Substitutions in a minibinder against a bacterial chemotaxis protein

The binder covers a largely hydrophobic surface of a bacterial chemotaxis protein, where strands rich in leucine, valine and phenylalanine meet neighbouring helices and arginines line the rim. All structures and effects described here come from computational prediction, and none has been confirmed by experiment.

Target sequence: MLNTWPQKYRTRFVDRFKKDFQEMTDRSKERFEGTVYSLLVDVNGYIPVHHRATSQPITGDRDKDLLYSRDQRLYNSNETEKRRASHTERFLLQTYIRDTGEILNDLSVPVYVNGKHWGAVVMGFNPDLLLA

Starting minibinder, 93 residues: MSRRARRRRARRRYRLLLKMAGKPYDPAMDQRPMNKEIAKEIMLEAYDMMDKIPGIDKKELKKMRKEFKKNSMGEVQDMLDNQDEFSEEFLEN

Here is the predicted structure of the unmutated complex.
């Protein structure tokens, strides 16, 4: 725990894999028009790597940091965030309001590593993407 | 519950969510068909992201992806019909 606001948590995974996974998640986000995020979240709601544009250093301006410093945070403050991280169904599609006021769909697909539920791939997108 | 009934419930809950957020609702959205092909591609992208995770069981992942593709339209239809899970909480940030 890093005594920061927003509260950040540093892990060995972040230190070792940040660049490669950020490139992967940014590429995934760009693949579909209307995608807002495409990320990995662990079973506790921890998102170690966020998109480049939203992984900015903390500035002390809380409004900006909420929007642009989203990496290495724990996202477990509501049932939607808990469910997307911890469910074990084949997939889970939820509709929610993001902290920025956006209405999003969140698709969560569980990830298992060495037979253990690690967390999920989560993809957030505008509901219009599914409405053709 | 029938597919039609699930869709009506999901639509009603979506309208409520927009109203709570102070956002406009376009009634024409109720008449648009769901894009099953895009939903399928989004699901396949999730599998492609998993493939990059260190320690992922690549054999199991390949099996999961193959099984999804065998009945992808049925899986996608079920996903879309069950998208009535809503967060009733607003994130403060």

The binder's third helix lies across the target strands, with its Glu41 and Glu45 pairing with target Arg31. The first helix and two stretches of loop reach the edges of the site. Each mutant is built on and compared with the baseline, the best design so far, which is initially the starting sequence.

The p.Ile42Phe+p.Met50Glu mutant is predicted to be a weaker binder than the baseline. Binder Phe42 keeps the isoleucine's partners, target Phe32, Met123, Phe125 and Leu129. Binder Met50 rests on target Val109, Val111 and Val121, whereas glutamate reaches only Val111. A carboxylate among valines is a plausible cost, although the substitutions are not separated here.

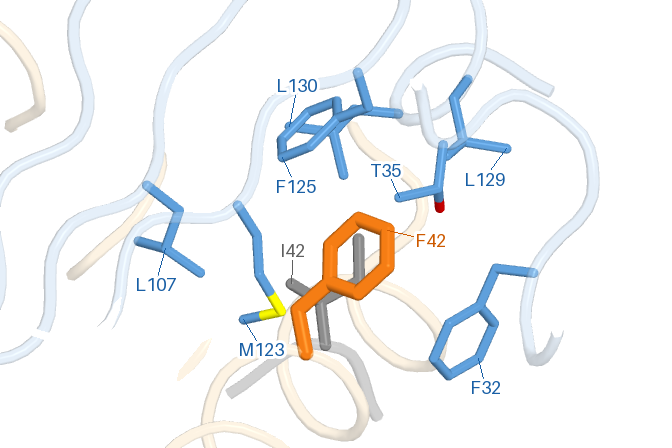
Binder p.Ile42Phe, with the old side chain gray, the new one orange, and target residues including Phe32, Met123 and Phe125 blue. Only one of the repeated predictions is pictured each time, with dashes for its possible hydrogen bonds; the text follows the consensus of the predictions, so the two can differ.

After p.Lys52Asn+p.Gln83Phe, the binder is modelled to hold the target about as tightly as the baseline does. Binder Asn52 still touches target Met24. Binder Phe83 trades glutamine's packing against target Leu93 for Glu89 and Phe91, and makes a backbone hydrogen bond to Leu93, with no evident net benefit.

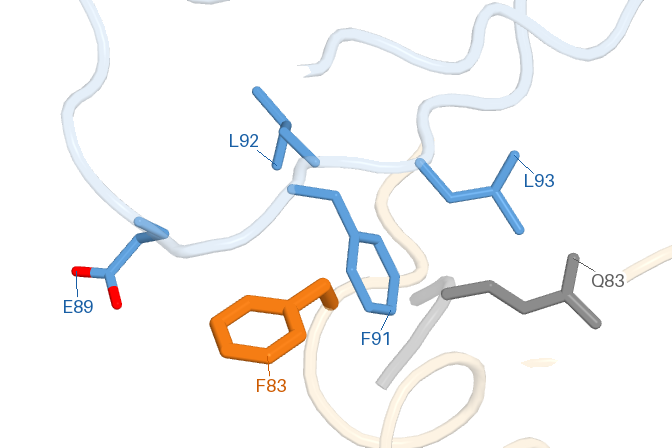
Binder p.Gln83Phe near target Glu89, Phe91 and Leu93, with the old binder overlaid on the new pose.

The substitution p.Ile42Val is predicted to preserve affinity. The shorter side chain keeps target Phe32 and Met123 but gives up Phe125 and Leu129, so this hydrophobic patch apparently need not be filled completely. The baseline stays.

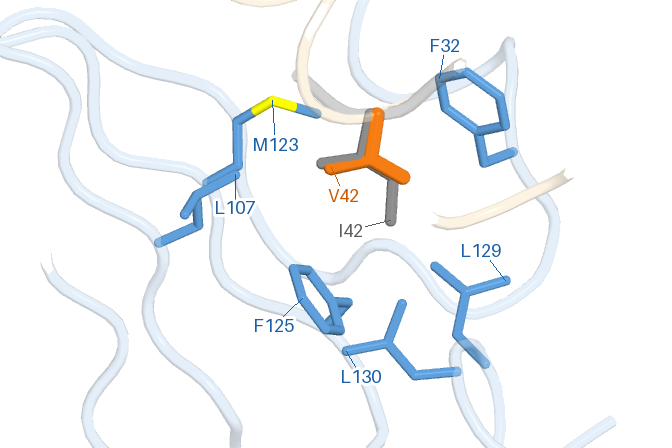
Binder p.Ile42Val among target Phe32, Met123, Phe125 and Leu129.

The p.Ala21Phe mutant is computed to be equivalent to the baseline as a binder. In the first helix, alanine touches target Ile103, while the larger ring meets target Ile97 instead, exchanging one greasy contact for another.

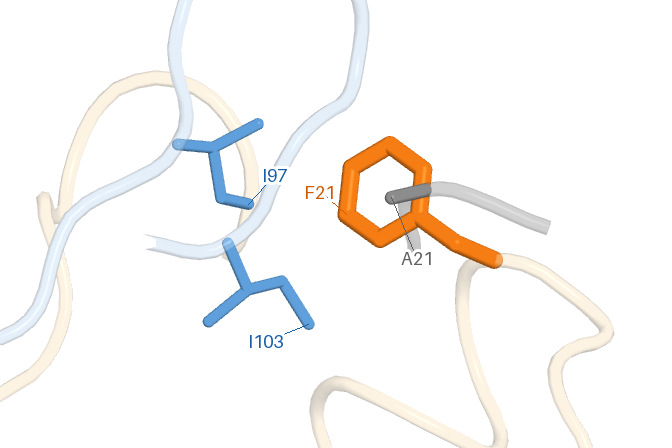
Binder p.Ala21Phe beside target Ile97 and Ile103.

With p.Glu89Ile+p.Leu91Lys, the expected grip on the target is about the same. In the binder's tail, position 89 leaves target Asn78 and only grazes Ile97, while position 91 leaves target Glu81. The lysine finds no lasting partner despite its complementary charge.

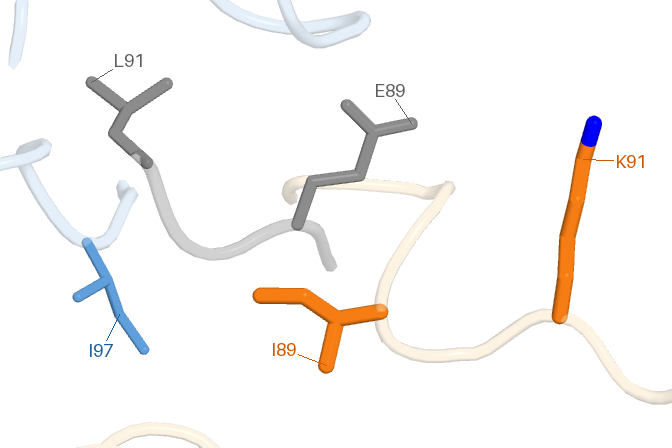
Binder p.Glu89Ile+p.Leu91Lys and target Ile97, with the old binder overlaid on the new pose.

The substitution p.Phe90Leu is predicted to leave affinity essentially unchanged. Leucine settles against target Ile97, which phenylalanine only brushes. Elsewhere, binder Arg32 loses its salt bridge to target Asp128.

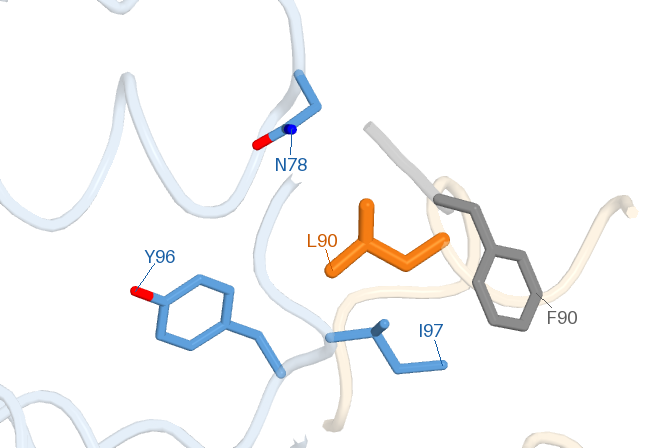
Binder p.Phe90Leu near target Asn78, Tyr96 and Ile97.

The p.Asn35Asp+p.Glu89Ile mutant is an equivalent binder in the prediction. Binder Asp35 retains the contact with target Ala132 and the hydrogen bond to Leu130, which joins two backbones and so needs no particular side chain. Binder Ile89 gives up target Asn78 without a steady replacement.

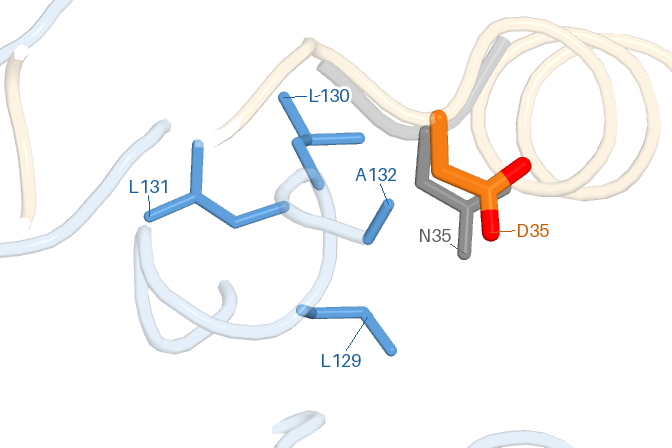
Binder p.Asn35Asp beside target Leu129, Leu130, Leu131 and Ala132.

After p.Met50Phe+p.Gly55Leu, the binder is predicted to hold on more loosely than the baseline. Of the target valines under binder Met50, phenylalanine keeps only Val121. Binder Leu55 reaches target Phe17, where glycine only skims Val113 and Asn114, and binder Ile53 moves from target Val111 to Phe21. A rigid ring may fit the valines less well than flexible methionine, though replacing a loop glycine could also contribute.

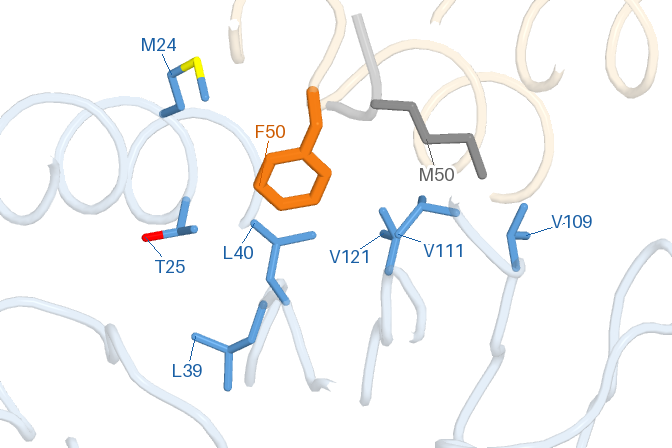
Binder p.Met50Phe near target Val109, Val111 and Val121.

The pair p.Lys23Pro+p.Glu41Leu is expected to preserve affinity. Binder Leu41 stays against target Phe32 but cannot form the salt bridge to Arg31, which suggests that this bridge is dispensable. Proline drops the lysine's faint contacts around target Ile103, and binder Leu17 and Leu18 also leave that residue.

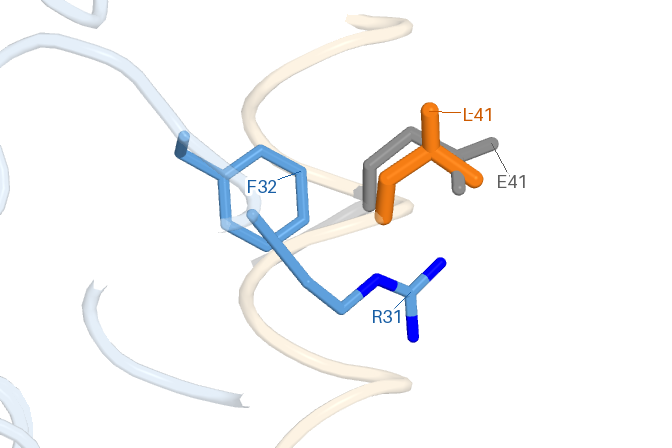
Binder p.Glu41Leu beside target Arg31 and Phe32.

The single mutant p.Glu89Ile is modelled as binding on a par with the baseline. This time isoleucine exchanges target Asn78 for Tyr96 and Ile97. Its partners differ among the mutants that carry it, as might be expected of a mobile tail.

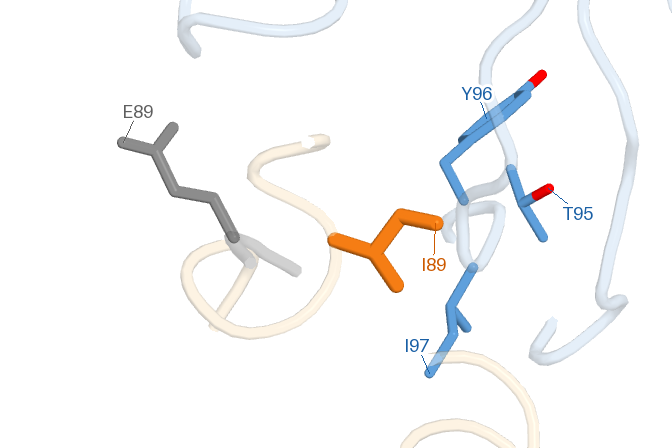
Binder p.Glu89Ile near target Thr95, Tyr96 and Ile97, with the old binder overlaid on the new pose.

After p.Glu41Phe+p.Ile53Lys, the predicted hold on the target is far looser. In the baseline, binder Glu41 pairs with target Arg31, and binder Ile53 nestles against target Leu40 and Val111. The mutant cannot be placed reliably, so its contacts offer no explanation. Because position 41 tolerates leucine, a charge in the hydrophobic site of Ile53 is the likelier cause, but the new ring is not ruled out.

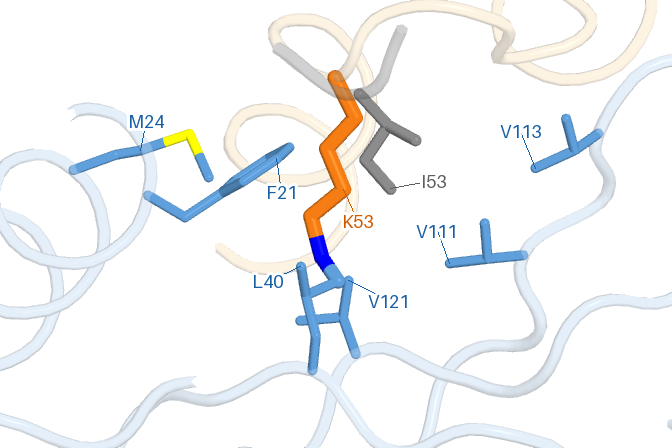
Binder p.Ile53Lys with target Phe21, Leu40 and Val111.

The substitution p.Leu91Phe is predicted to maintain affinity. Binder Leu91 touches target Glu81, while the ring has no stable partner, again suggesting that the end of the tail contributes little.

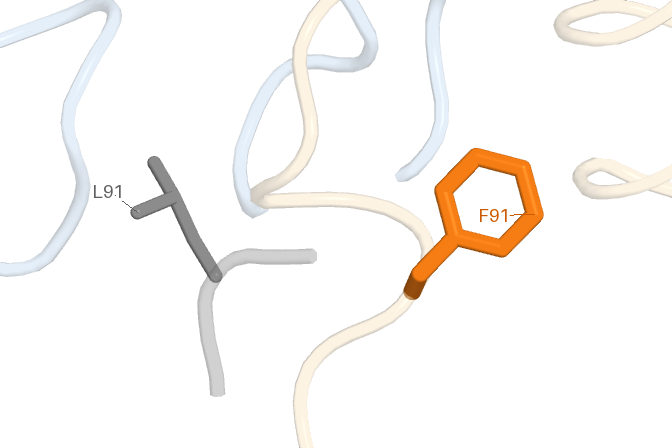
Binder p.Leu91Phe, with the old binder overlaid on the new pose and no target residue near enough to draw.

The p.Glu45Arg+p.Phe86Ile mutant is computed to be a weaker binder than the baseline. Binder Glu45 hydrogen-bonds to target Ser28, pairs with Arg31 and lies against Phe32 and Met123. Arginine loses both polar interactions and Met123, and puts a positive charge beside target Arg31. Binder position 86 makes only marginal contact either way, so the charge reversal is probably responsible.

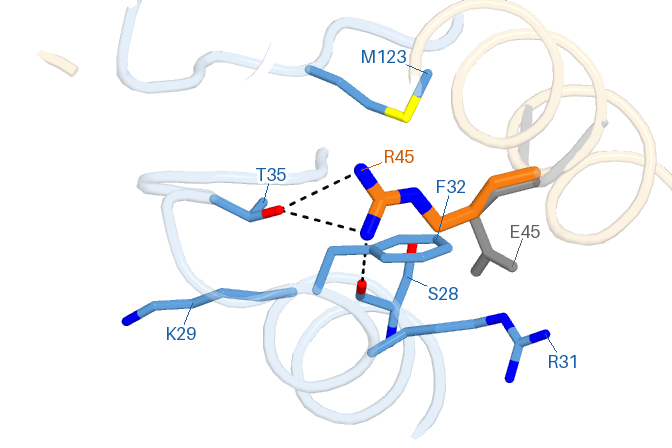
Binder p.Glu45Arg among target Ser28, Arg31, Phe32 and Met123.

After p.Ile42Phe+p.Gln83Lys, the binder is predicted to hold the target more tightly, and this mutant becomes the baseline. Binder Phe42 has the same partners as isoleucine. Binder Lys83 keeps target Leu93 and adds a hydrogen bond to target Asn105. Its long carbon stem and terminal amine plausibly suit this mixed surface, though this comparison alone cannot assign the gain.

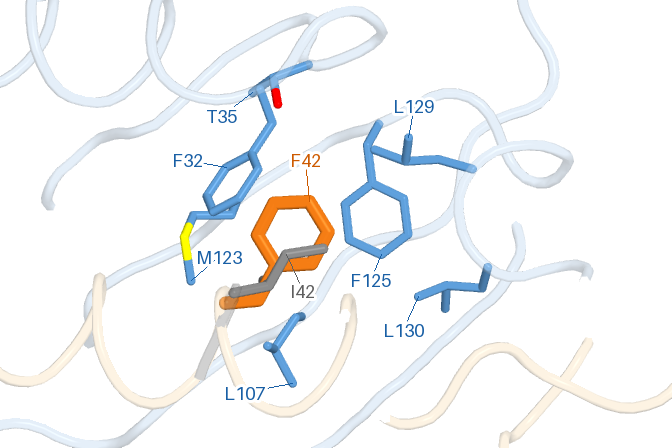
Binder p.Ile42Phe among target Phe32, Met123, Phe125 and Leu129.

The p.Phe42Val mutant is modelled as a stronger binder than the new baseline and replaces it. Valine releases target Leu129 but keeps Phe32, Met123 and Phe125. Binder Arg13 gains a hydrogen bond to the backbone of target Thr95, and binder Arg32 regains target Asp128, so the smaller residue may let the binder seat better. Since valine is neutral alongside binder Gln83, Lys83 probably contributes to the advantage over the start.

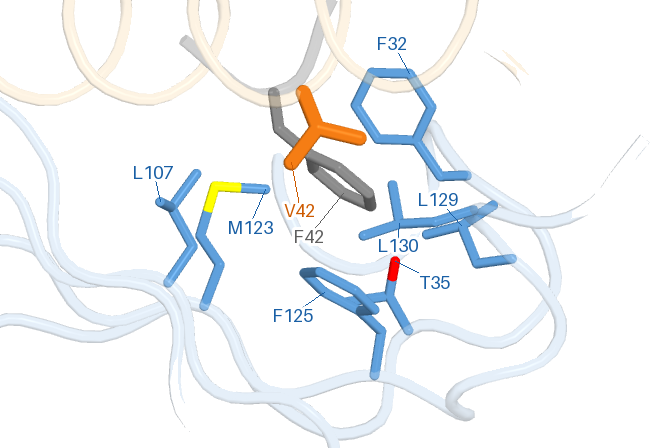
Binder p.Phe42Val among target Phe32, Met123, Phe125 and Leu129.

The pair p.Val42Ile+p.Met79Tyr is predicted to reduce affinity and is not kept. Binder Ile42 adds target Leu129. Binder Met79 spans target Phe91, Leu93 and Leu107, whereas tyrosine lies against Arg90 and Phe91. Leaving the leucines may be the cost, although extra bulk at position 42 could share in it.

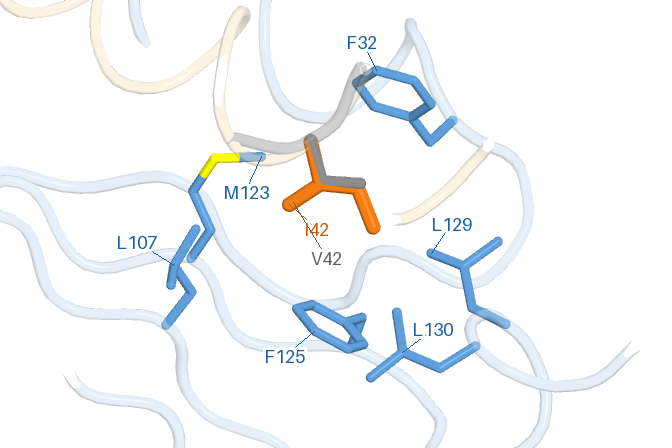
Binder p.Val42Ile near target Phe32, Met123, Phe125 and Leu129.

After p.Met29Phe+p.Ile38Met, the computed hold on the target is tighter, and both substitutions join the baseline. Binder Phe29 keeps target Leu131 and adds Pro127, a natural partner for an aromatic face. Binder Met38 retains target Phe32 and Leu129 but leaves Leu130, against which binder Asn35 now packs. Better coverage of the target's C-terminal region may explain the gain, but neither substitution is tested alone.

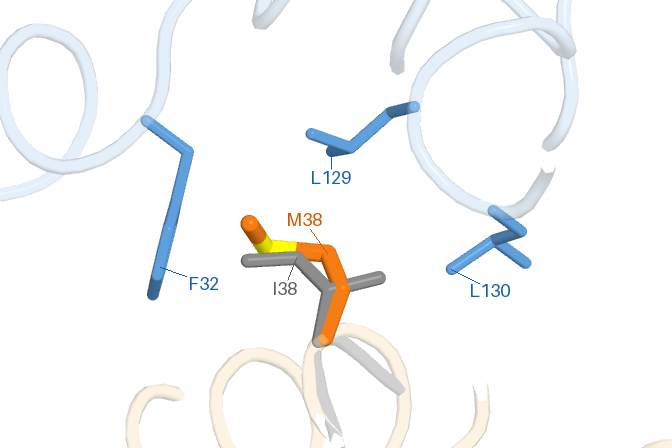
Binder p.Ile38Met beside target Phe32, Leu129 and Leu130.

The pair p.Val42Leu+p.Ile53Trp is expected to lower affinity, so the baseline stands. Binder Leu42 adds target Leu129. Binder Trp53 keeps target Leu40 and trades Val111 for Phe13, Phe21 and Trp118, while binder Tyr47 and Phe68 both lose target Phe91. The larger side chains may gain local contacts at the expense of fit elsewhere.

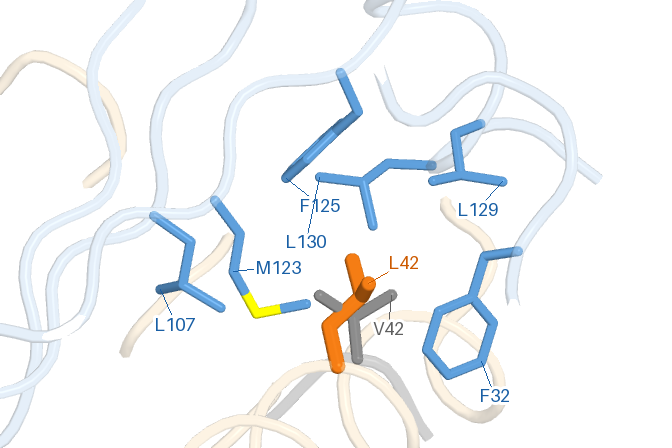
Binder p.Val42Leu among target Phe32, Met123, Phe125 and Leu129.

The p.Ala39Thr+p.Phe68Trp mutant is predicted to be a far weaker binder than the baseline. Binder Ala39 grazes target Leu130, while threonine has no steady partner, and binder Trp68 meets target Phe91 as phenylalanine does. The whole binder shifts, however, and its Arg13 and Arg32 lose their polar links to target Thr95, Asp128 and Ala132. Added bulk may disturb the binder's own helix packing, but the local contacts do not settle the cause.

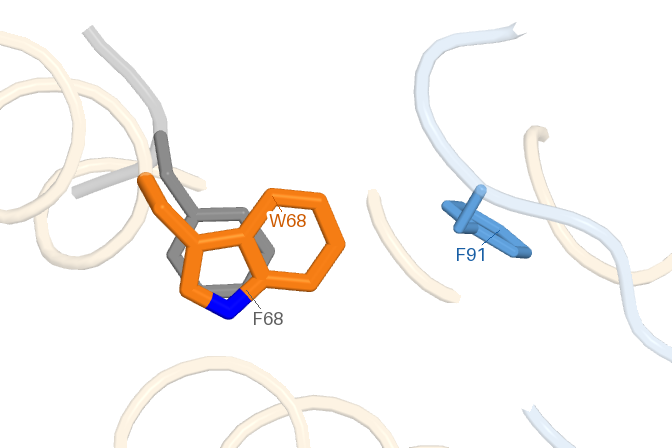
Binder p.Phe68Trp beside target Phe91.

The best design carries p.Met29Phe+p.Ile38Met+p.Ile42Val+p.Gln83Lys. It is predicted to bind far better than the start, with a confidently modelled interface.

Final sequence: MSRRARRRRARRRYRLLLKMAGKPYDPAFDQRPMNKEMAKEVMLEAYDMMDKIPGIDKKELKKMRKEFKKNSMGEVQDMLDNKDEFSEEFLEN

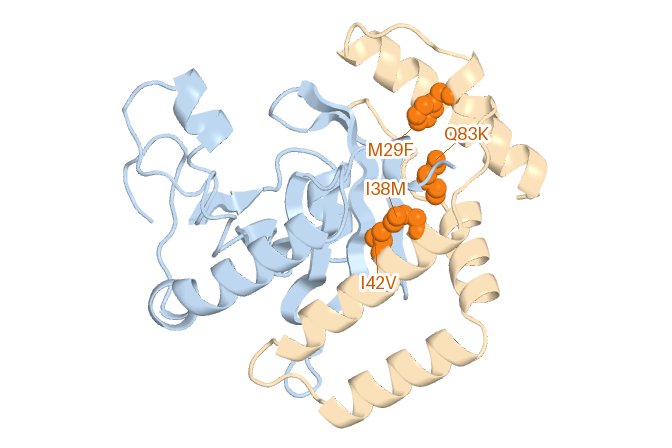
The final complex, with the target pale blue, the binder pale orange and the side chains that differ from the start as orange spheres.

The predictions favor a binder whose third helix and following loop present moderately sized hydrophobic side chains to the target. With binder Lys83 present, valine is preferred to phenylalanine at position 42, against target Phe32, Met123 and Phe125. Binder Met49, Met50 and Ile53 cover the leucines and valines of the target strands, and binder Met79 spans target Phe91, Leu93 and Leu107. At the rim, the favored binder residues are an acidic Glu45 facing target Ser28 and Arg31, a long-chained Lys83 along target Leu93, and Phe29 with Met38 around the target's C-terminal helix.

The predictions argue against charge at binder positions 50 and 53, a positive residue at 45, and larger side chains at 39, 50, 53, 68 and 79, although each of these cautions rests on paired substitutions. Changes at binder positions 89 to 91 bring no predicted benefit. Overall, the models favor a close hydrophobic fit with complementary charge at the edge over simply adding bulk.